# Nanobody mutations against a UPF0102 protein

The target is UPF0102 protein SAMN03080614_10395, from Proteinivoraceae.

Target sequence: MNKQQLAKNGEDIAAQYLQSQGLILIRKNFRCKLGEIDLILQDKETIVFCEVKTRTNLKFGDPLEAIDKKKLNKLVKLAQYYLITEKNNNPFRIDCVGIYIQGEDYFINWIKNCTL

Starting nanobody, numbered sequentially along the chain: QVQLVESGGGLVQPGGSLRLSCAASGSTSGKYSTGWYRQAPGKQRELVAHITGYGYKTYADSVKGRFTISRDNAKNTVYLQMNSLKPEDTAVYYCNELHVSSSGLDDEQEKVRLSWGQGTQVTVSS

The two are predicted to dock like this:
């Protein structure tokens, strides 16, 4: 499985997982000149912008440790841009999903409000 | 272990209809969701429709208004009603089911497993 397929599979798993937890999927892989958002979902009134990281080897640390503050700050700007262009006044948050793949199993850590 | 069996595929003329079934053997546990995917020769598998345990439905843009996903919890079966079929809908259709359980290691971590069916062929041709 190449790196592109691993990332796509992780995003698909995260999307399916978050929906199983009660979130409503709005969009996958939103792109604009400012960058890209992996997943956009709705949790009741709140619009959730989610960054997804996938790894196959725990020896290199928790997948969520690879998500840095600069990336999250950029994601906040992307989220604000998205909401303005969609004319959406709902509150929003940034979530992070780390996925570790071991054999046929996926181990998922979902951190809500990971910018705080 | 959950086993998924798709059925209902076949050959149909353009404009026709088919209903696919995804029957699950085993008990439901925790939160889960079911998706229908399709793969045409030489192409990557793509999502067609998805339904959550709460009943929320999503569809690929290419099938909105033509396909309907539904669930019969008593039969552990998810259906895909496919109307106004086009030659572009020709593919092998797969269902999957995502199951969530405790990892046993960390309250903040969950274990997720995907189960896939073997697929059912849909051919739309004159």
């Amino acid at each position: 499985m190449n790196k592109q397929q691993l990332a796509k599979n992780g995003e698909d798993i995260a999307a399916q997982y978050l929906q199983s937890q009660g979130l409503i999927l709005i969009r996958k892989n939103f792109r604009c000149k400012l960058g890209e958002i992996d997943l956009i979902l709705q949790d009741k009134e709140t619009i959730v912008f989610c960054e997804v990281k996938t790894r196959t080897n725990l020896k290199f640390g928790d997948p969520l440790e690879a998500i840095d503050k600069k990336k999250l700050n950029k994601l906040v700007k992307l989220a604000q841009y998205y909401l303005i262009t969609e004319k959406n006044n709902n509150p929003f948050r940034i979530d992070c999903v780390g996925i570790y793949i071991q054999g046929e199993d996926y181990f998922i850590n979902w951190i809500k409000n990971c910018t705080l | 272990q959950v086993q998924l069996v798709e059925s209902g595929g076949g050959l149909v003329q353009p404009g026709g209809s088919l209903r696919l079934s995804c029957a699950a053997s085993g008990s439901t546990s925790g939160k889960y969701s079911t998706g229908w995917y399709r793969q045409a020769p030489g192409k990557q598998r793509e999502l067609v429709a998805h339904i959550t345990g709460y009943g929320y439905k999503t569809y690929a843009d290419s099938v909105k208004g033509r396909f309907t996903i539904s669930r019969d919890n008593a039969k552990n079966t998810v259906y895909l009603q496919m109307n106004s079929l086009k030659p572009e809908d020709t593919a092998v259709y797969y269902c999957n089911e995502l199951h969530v359980s405790s990892s046993g290691l960390d309250d903040e971590q969950e274990k997720v497993r995907l189960s896939w069916g073997q697929g059912t062929q849909v051919t739309v041709s004159s």

All structures and outcomes here are computed predictions, not measurements, and real binding may differ.

## CDR3 along the target's strand, and CDR2

The first candidate puts serine in place of the binder's Gly53, in CDR2, and glutamate in place of Gln109, in CDR3. Gly53 has no lasting contact, while Gln109 rests on target Phe107 and Asn109 and hydrogen-bonds to the latter. The pair is predicted to bind worse. No reliable pose emerges to show which mutation is responsible, and the starting sequence remains the working design.

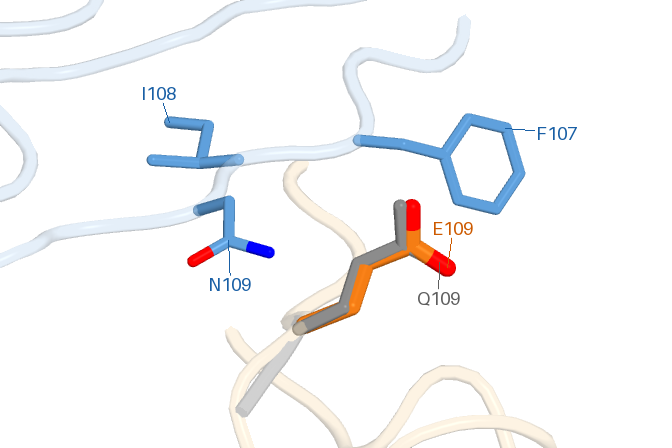
Glutamate (orange) in place of Gln109 (gray), with target Phe107, Ile108 and Asn109 in blue. Only one of the repeated predictions is pictured each time, with dashes for its possible hydrogen bonds; the text counts only contacts that most of the models share.

Next come proline in place of Val112 and lysine in place of Leu114, both in CDR3. Val112 lies against target Tyr17 and Ile108 and pairs its backbone with target Tyr106; Leu114 touches target Ile13. These mutations are expected to hurt greatly, and the binder's placement becomes uncertain. Proline, which lacks a backbone NH, may disrupt the pairing, or lysine may bring charge into a hydrophobic contact.

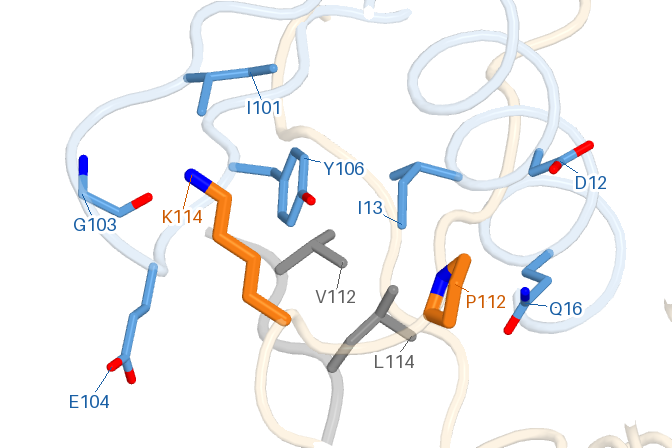
Proline in place of Val112 and lysine in place of Leu114, laid onto the earlier pose near target Ile13 and Tyr106.

Another candidate combines serine in place of Thr58 in CDR2 with threonine in place of Glu110 and isoleucine in place of Lys111 in CDR3. Thr58 grazes target Gln19, and Lys111 lies on target Asp105 and Phe107. Glu110 touches and hydrogen-bonds to target Tyr17, and pairs its backbone with target Ile108. Predicted binding is about the same, so the candidate is set aside. Ser58 gains a hydrogen bond to Gln19, and the other two keep their partners. Gains elsewhere may be offset as binder Val100 leaves Tyr17 and binder Ser103 leaves Phe107.

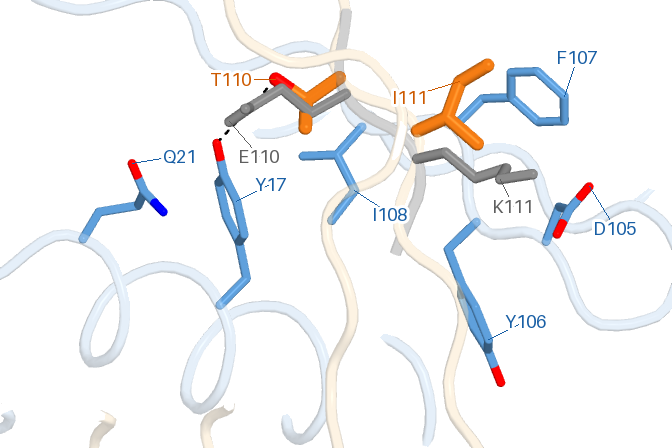
Threonine in place of Glu110 and isoleucine in place of Lys111, with target Tyr17, Asp105, Phe107 and Ile108.

Glutamate in place of Gln109, the neighbor of target Phe107 and Asn109, now appears alone. It is predicted to bind worse, with no dependable pose, so it could account for the first candidate's result. Glutamate cannot donate the hydrogen bond that an amide can, and it adds negative charge to an already acidic loop; either might matter.

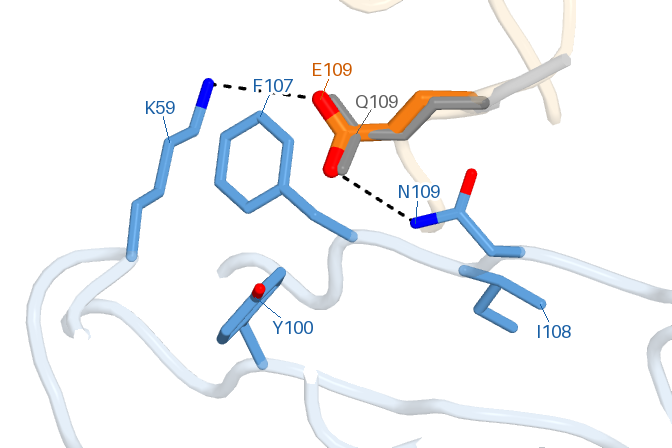
Glutamate in place of Gln109, with target residues including Lys59, Phe107 and Asn109.

Arginine in place of Ser101 changes a CDR3 residue with no regular target partner. The mutation is expected to hurt, and it leaves the pose uncertain. No direct contact explains this, though a long, charged side chain might disturb the loop's shape.

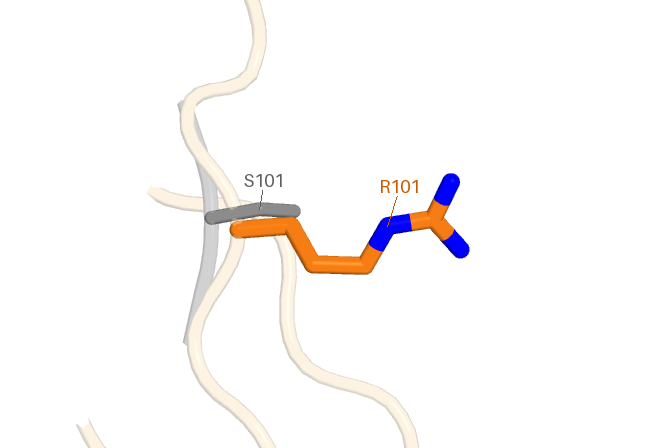
Arginine in place of Ser101, with no target residue near enough to draw.

Valine in place of Leu114 shortens the side chain that meets target Ile13. Predicted binding is essentially unchanged, and the working design keeps leucine. Valine touches both Ile13 and Tyr106 of the target, while binder Ser33 and His50 pick up target Gln16. A smaller hydrophobic residue seems to be enough here.

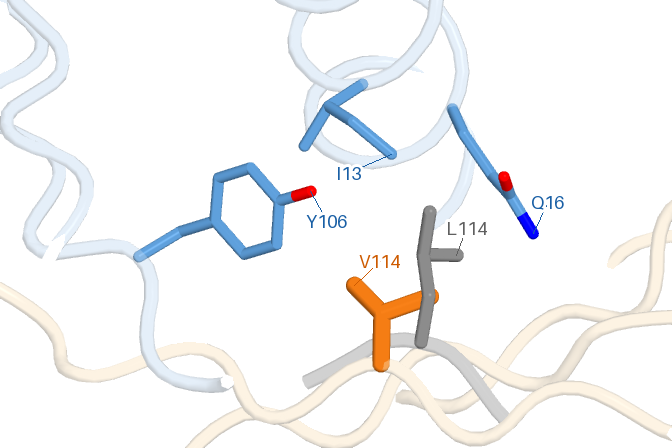
Valine in place of Leu114, with target Ile13, Gln16 and Tyr106.

Threonine in place of Glu110 is then paired with valine in place of Leu114. The old residues contact target Tyr17 and Ile108, and target Ile13, respectively. This candidate is predicted to bind better and becomes the working design. Thr110 keeps the backbone bond to Ile108 but lets go of Tyr17, and binder Gln109 loses target Asn109. Val114 touches target Ile13 and Tyr106 and adds a backbone bond to target Glu104. Both new residues are beta-branched, which may favor an extended CDR3 and longer strand pairing. Neither earlier candidate carrying one of them improved, so the benefit may depend on the combination.

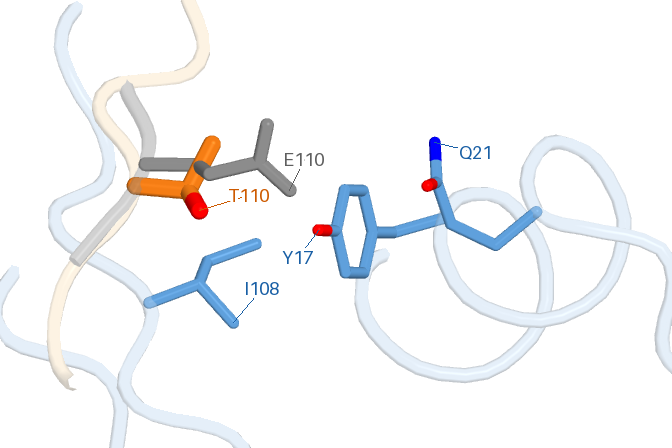
Threonine in place of Glu110, with target Tyr17, Gln21 and Ile108.

## The loops around the target's helix

The next mutation is serine in place of Thr58, which in the working design hydrogen-bonds to target Gln19. It is expected to help and is carried forward. Serine keeps that bond, while the binder's framework residues Tyr37 and Leu47 gain contacts with target Gln16 and Asp12, respectively. Removing a methyl group may let this face settle against the helix. The earlier candidate containing Ser58 made no headway, so context probably matters.

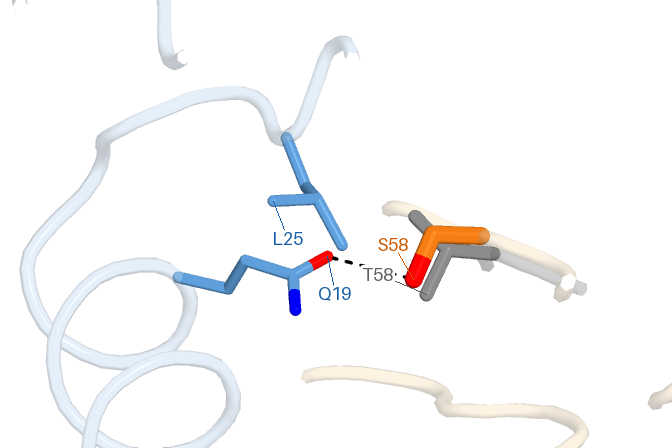
Serine in place of Thr58, with target Gln19 and Leu25.

In CDR1, aspartate in place of Ser33 alters a residue that only brushes target Gln16 and Ser20. The candidate is predicted to bind better, and Asp33 joins the working design. It sits against Ser20, so its longer reach may be the benefit. No salt bridge appears that would point to a role for its charge.

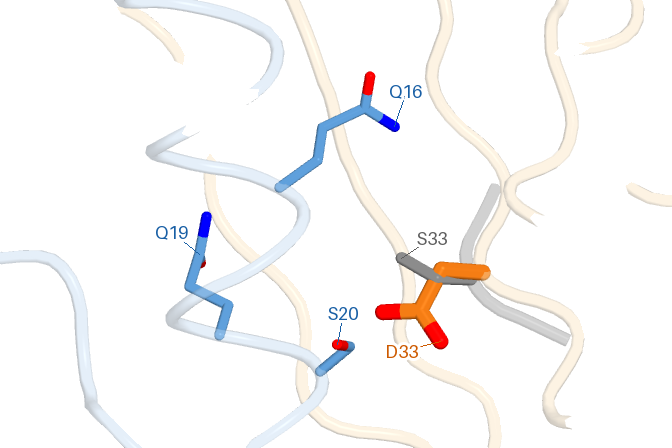
Aspartate in place of Ser33, with target Gln16, Gln19 and Ser20.

Three mutations arrive together: glutamate in place of Tyr54 in CDR2, and isoleucine in place of Val100 and proline in place of Asp107 in CDR3. Tyr54 touches target Ser20 and hydrogen-bonds to the backbone of target Gln19. Val100 meets target Tyr17, and Asp107 has no consistent partner. The set is expected to help, and all three are kept. Glu54 and Pro107 make no lasting contact, and Ile100 stays on Tyr17. Binder Ser103 regains target Phe107, and binder Gln109 again bonds to target Asn109. Proline may steady the loop, or isoleucine may cover the tyrosine ring more fully, but their effects cannot be separated from that of Glu54.

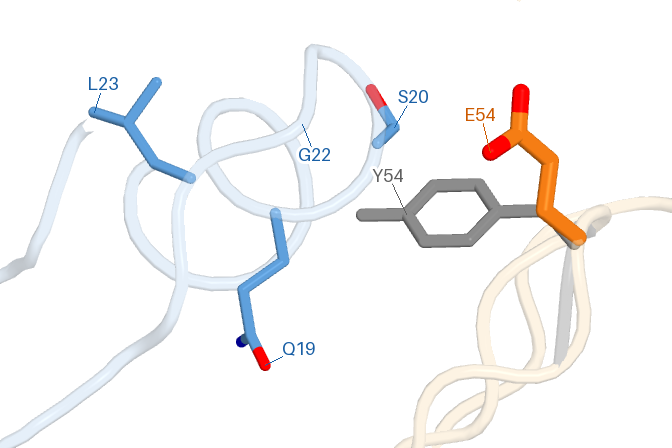
Glutamate in place of Tyr54, with target Gln19, Ser20, Gly22 and Leu23.

## CDR3 between helix and strand, and CDR1

Proline in place of Thr110 changes a residue that now touches and hydrogen-bonds to target Tyr17, besides pairing with the backbone of target Ile108. The result is predicted to bind worse. Proline contacts both residues and keeps the backbone bond, presumably through its carbonyl. The likely costs are the lost hydrogen bond to Tyr17 and the withdrawal of neighboring binder Gln109 from target Phe107 and Asn109.

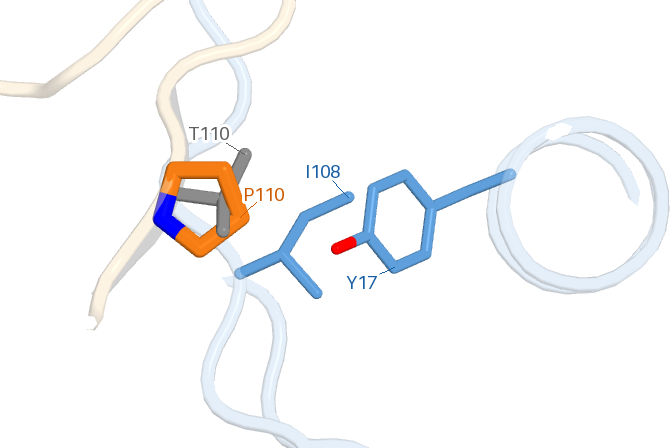
Proline in place of Thr110, with target Tyr17 and Ile108.

Serine in place of Leu98 comes with proline in place of Val114, both in CDR3. Leu98 leans on target Gln16; Val114 touches target Ile13 and Tyr106 and pairs with the backbone of target Glu104. Predicted binding is far worse, and no trustworthy pose is found. Serine gives up hydrophobic bulk and proline may break the strand pairing, so either could be responsible.

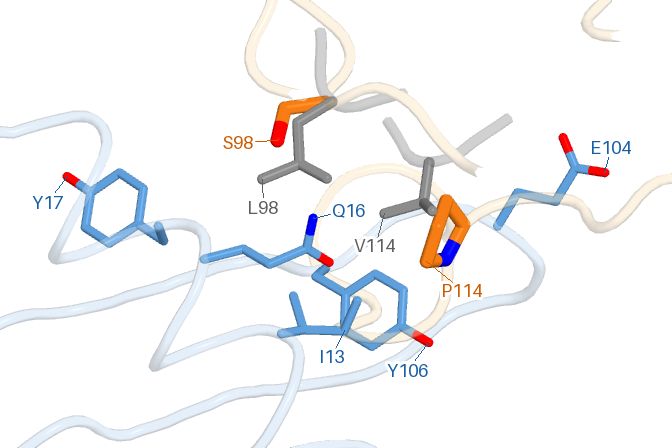
Proline in place of Val114 and serine in place of Leu98, laid onto the earlier pose near target Ile13, Gln16, Glu104 and Tyr106.

Methionine in place of Val112 lengthens the residue that lies against target Tyr17 and Ile108 and pairs with target Tyr106. This is expected to hurt badly. Methionine keeps those contacts, but binder Arg113 loses target Glu104 and binder Val114 loses target Ile13. The site seems sized for valine, with a longer side chain pushing the adjoining residues away.

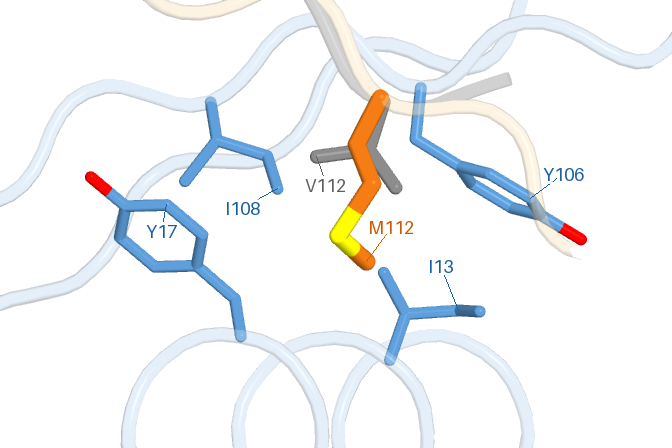
Methionine in place of Val112, with target Ile13, Tyr17, Tyr106 and Ile108.

Valine in place of Thr34 swaps a hydroxyl for a methyl at a CDR1 position that scarcely reaches target Gln16. It is expected to make little difference, and threonine stays. Valine is just as peripheral, which probably explains the result, although binder Arg113 loses some packing against target Glu104 and Asp105.

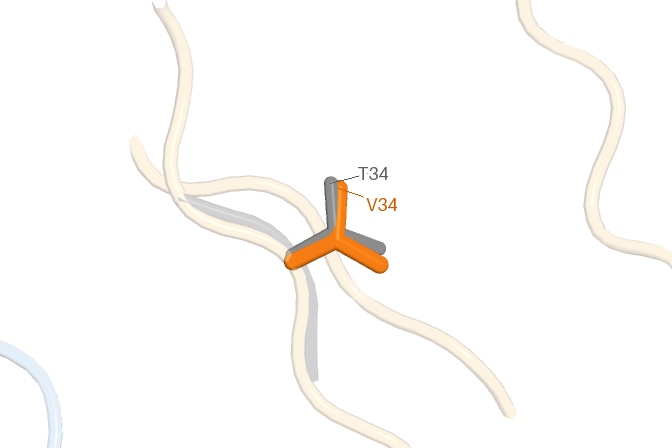
Valine in place of Thr34, with no target residue near enough to draw.

Leucine in place of Arg113 changes a CDR3 residue that lies along target Glu104 and Asp105 and forms a salt bridge with the latter. The candidate is predicted to bind much worse. Leucine touches only Glu104, and binder Ser103 and Gln109 both lose target Phe107. The positive charge probably holds the loop against this acidic patch in a way that a hydrocarbon side chain cannot.

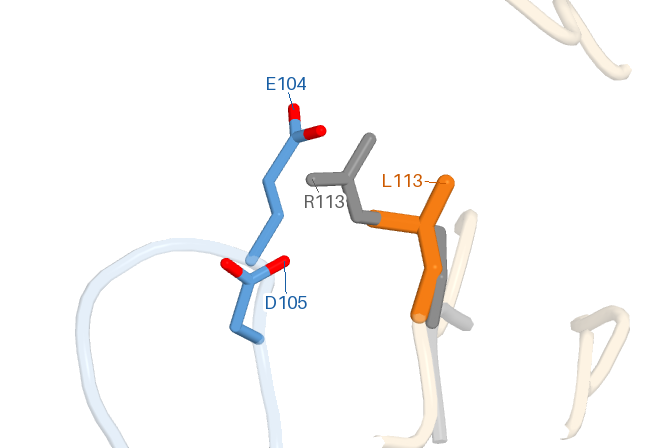
Leucine in place of Arg113, with target Glu104 and Asp105.

## The whole interface

The best design overall carries Asp33, Glu54, Ser58, Ile100, Pro107, Thr110 and Val114. It is predicted to bind far better than the start, with a confidently modelled interface.

Final sequence: QVQLVESGGGLVQPGGSLRLSCAASGSTSGKYDTGWYRQAPGKQRELVAHITGEGYKSYADSVKGRFTISRDNAKNTVYLQMNSLKPEDTAVYYCNELHISSSGLDPEQTKVRVSWGQGTQVTVSS

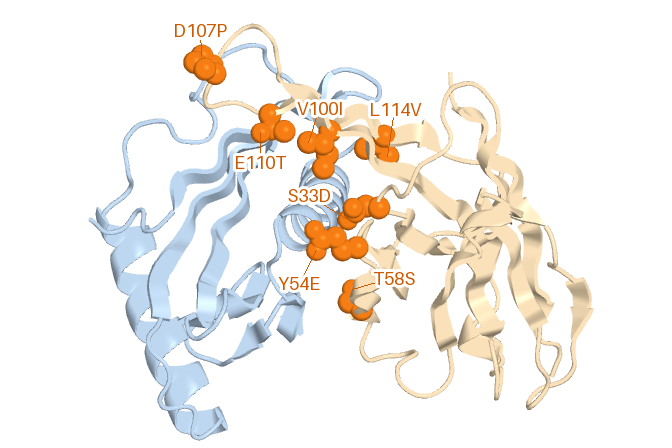
The final complex, with the target pale blue, the binder pale orange and the mutated side chains as orange spheres.

The predictions favor an extended CDR3 whose residues 110, 112 and 114 pair backbones with target Ile108, Tyr106 and Glu104. Compact, beta-branched side chains suit this stretch: threonine at 110 beside target Tyr17, and valines at 112 and 114 against the hydrophobic surface between helix and strand. Alongside them, the models prefer a neutral amide at 109 for target Asn109 and arginine at 113 for target Asp105.

On the helix, target Gln16 is held by binder Tyr37, Leu47, His50, Asn96 and Leu98, and target Tyr17 meets the hydrophobic Ile100. Small polar binder residues are favored nearby, with Ser58 bonding to target Gln19 and Asp33 touching target Ser20.

The predictions argue against arginine at binder position 101, glutamate at 109 and proline at 110, and strongly against methionine at 112 and leucine at 113. Proline at 112 or 114, lysine at 114 and serine at 98 also look risky, though each appears only alongside another mutation.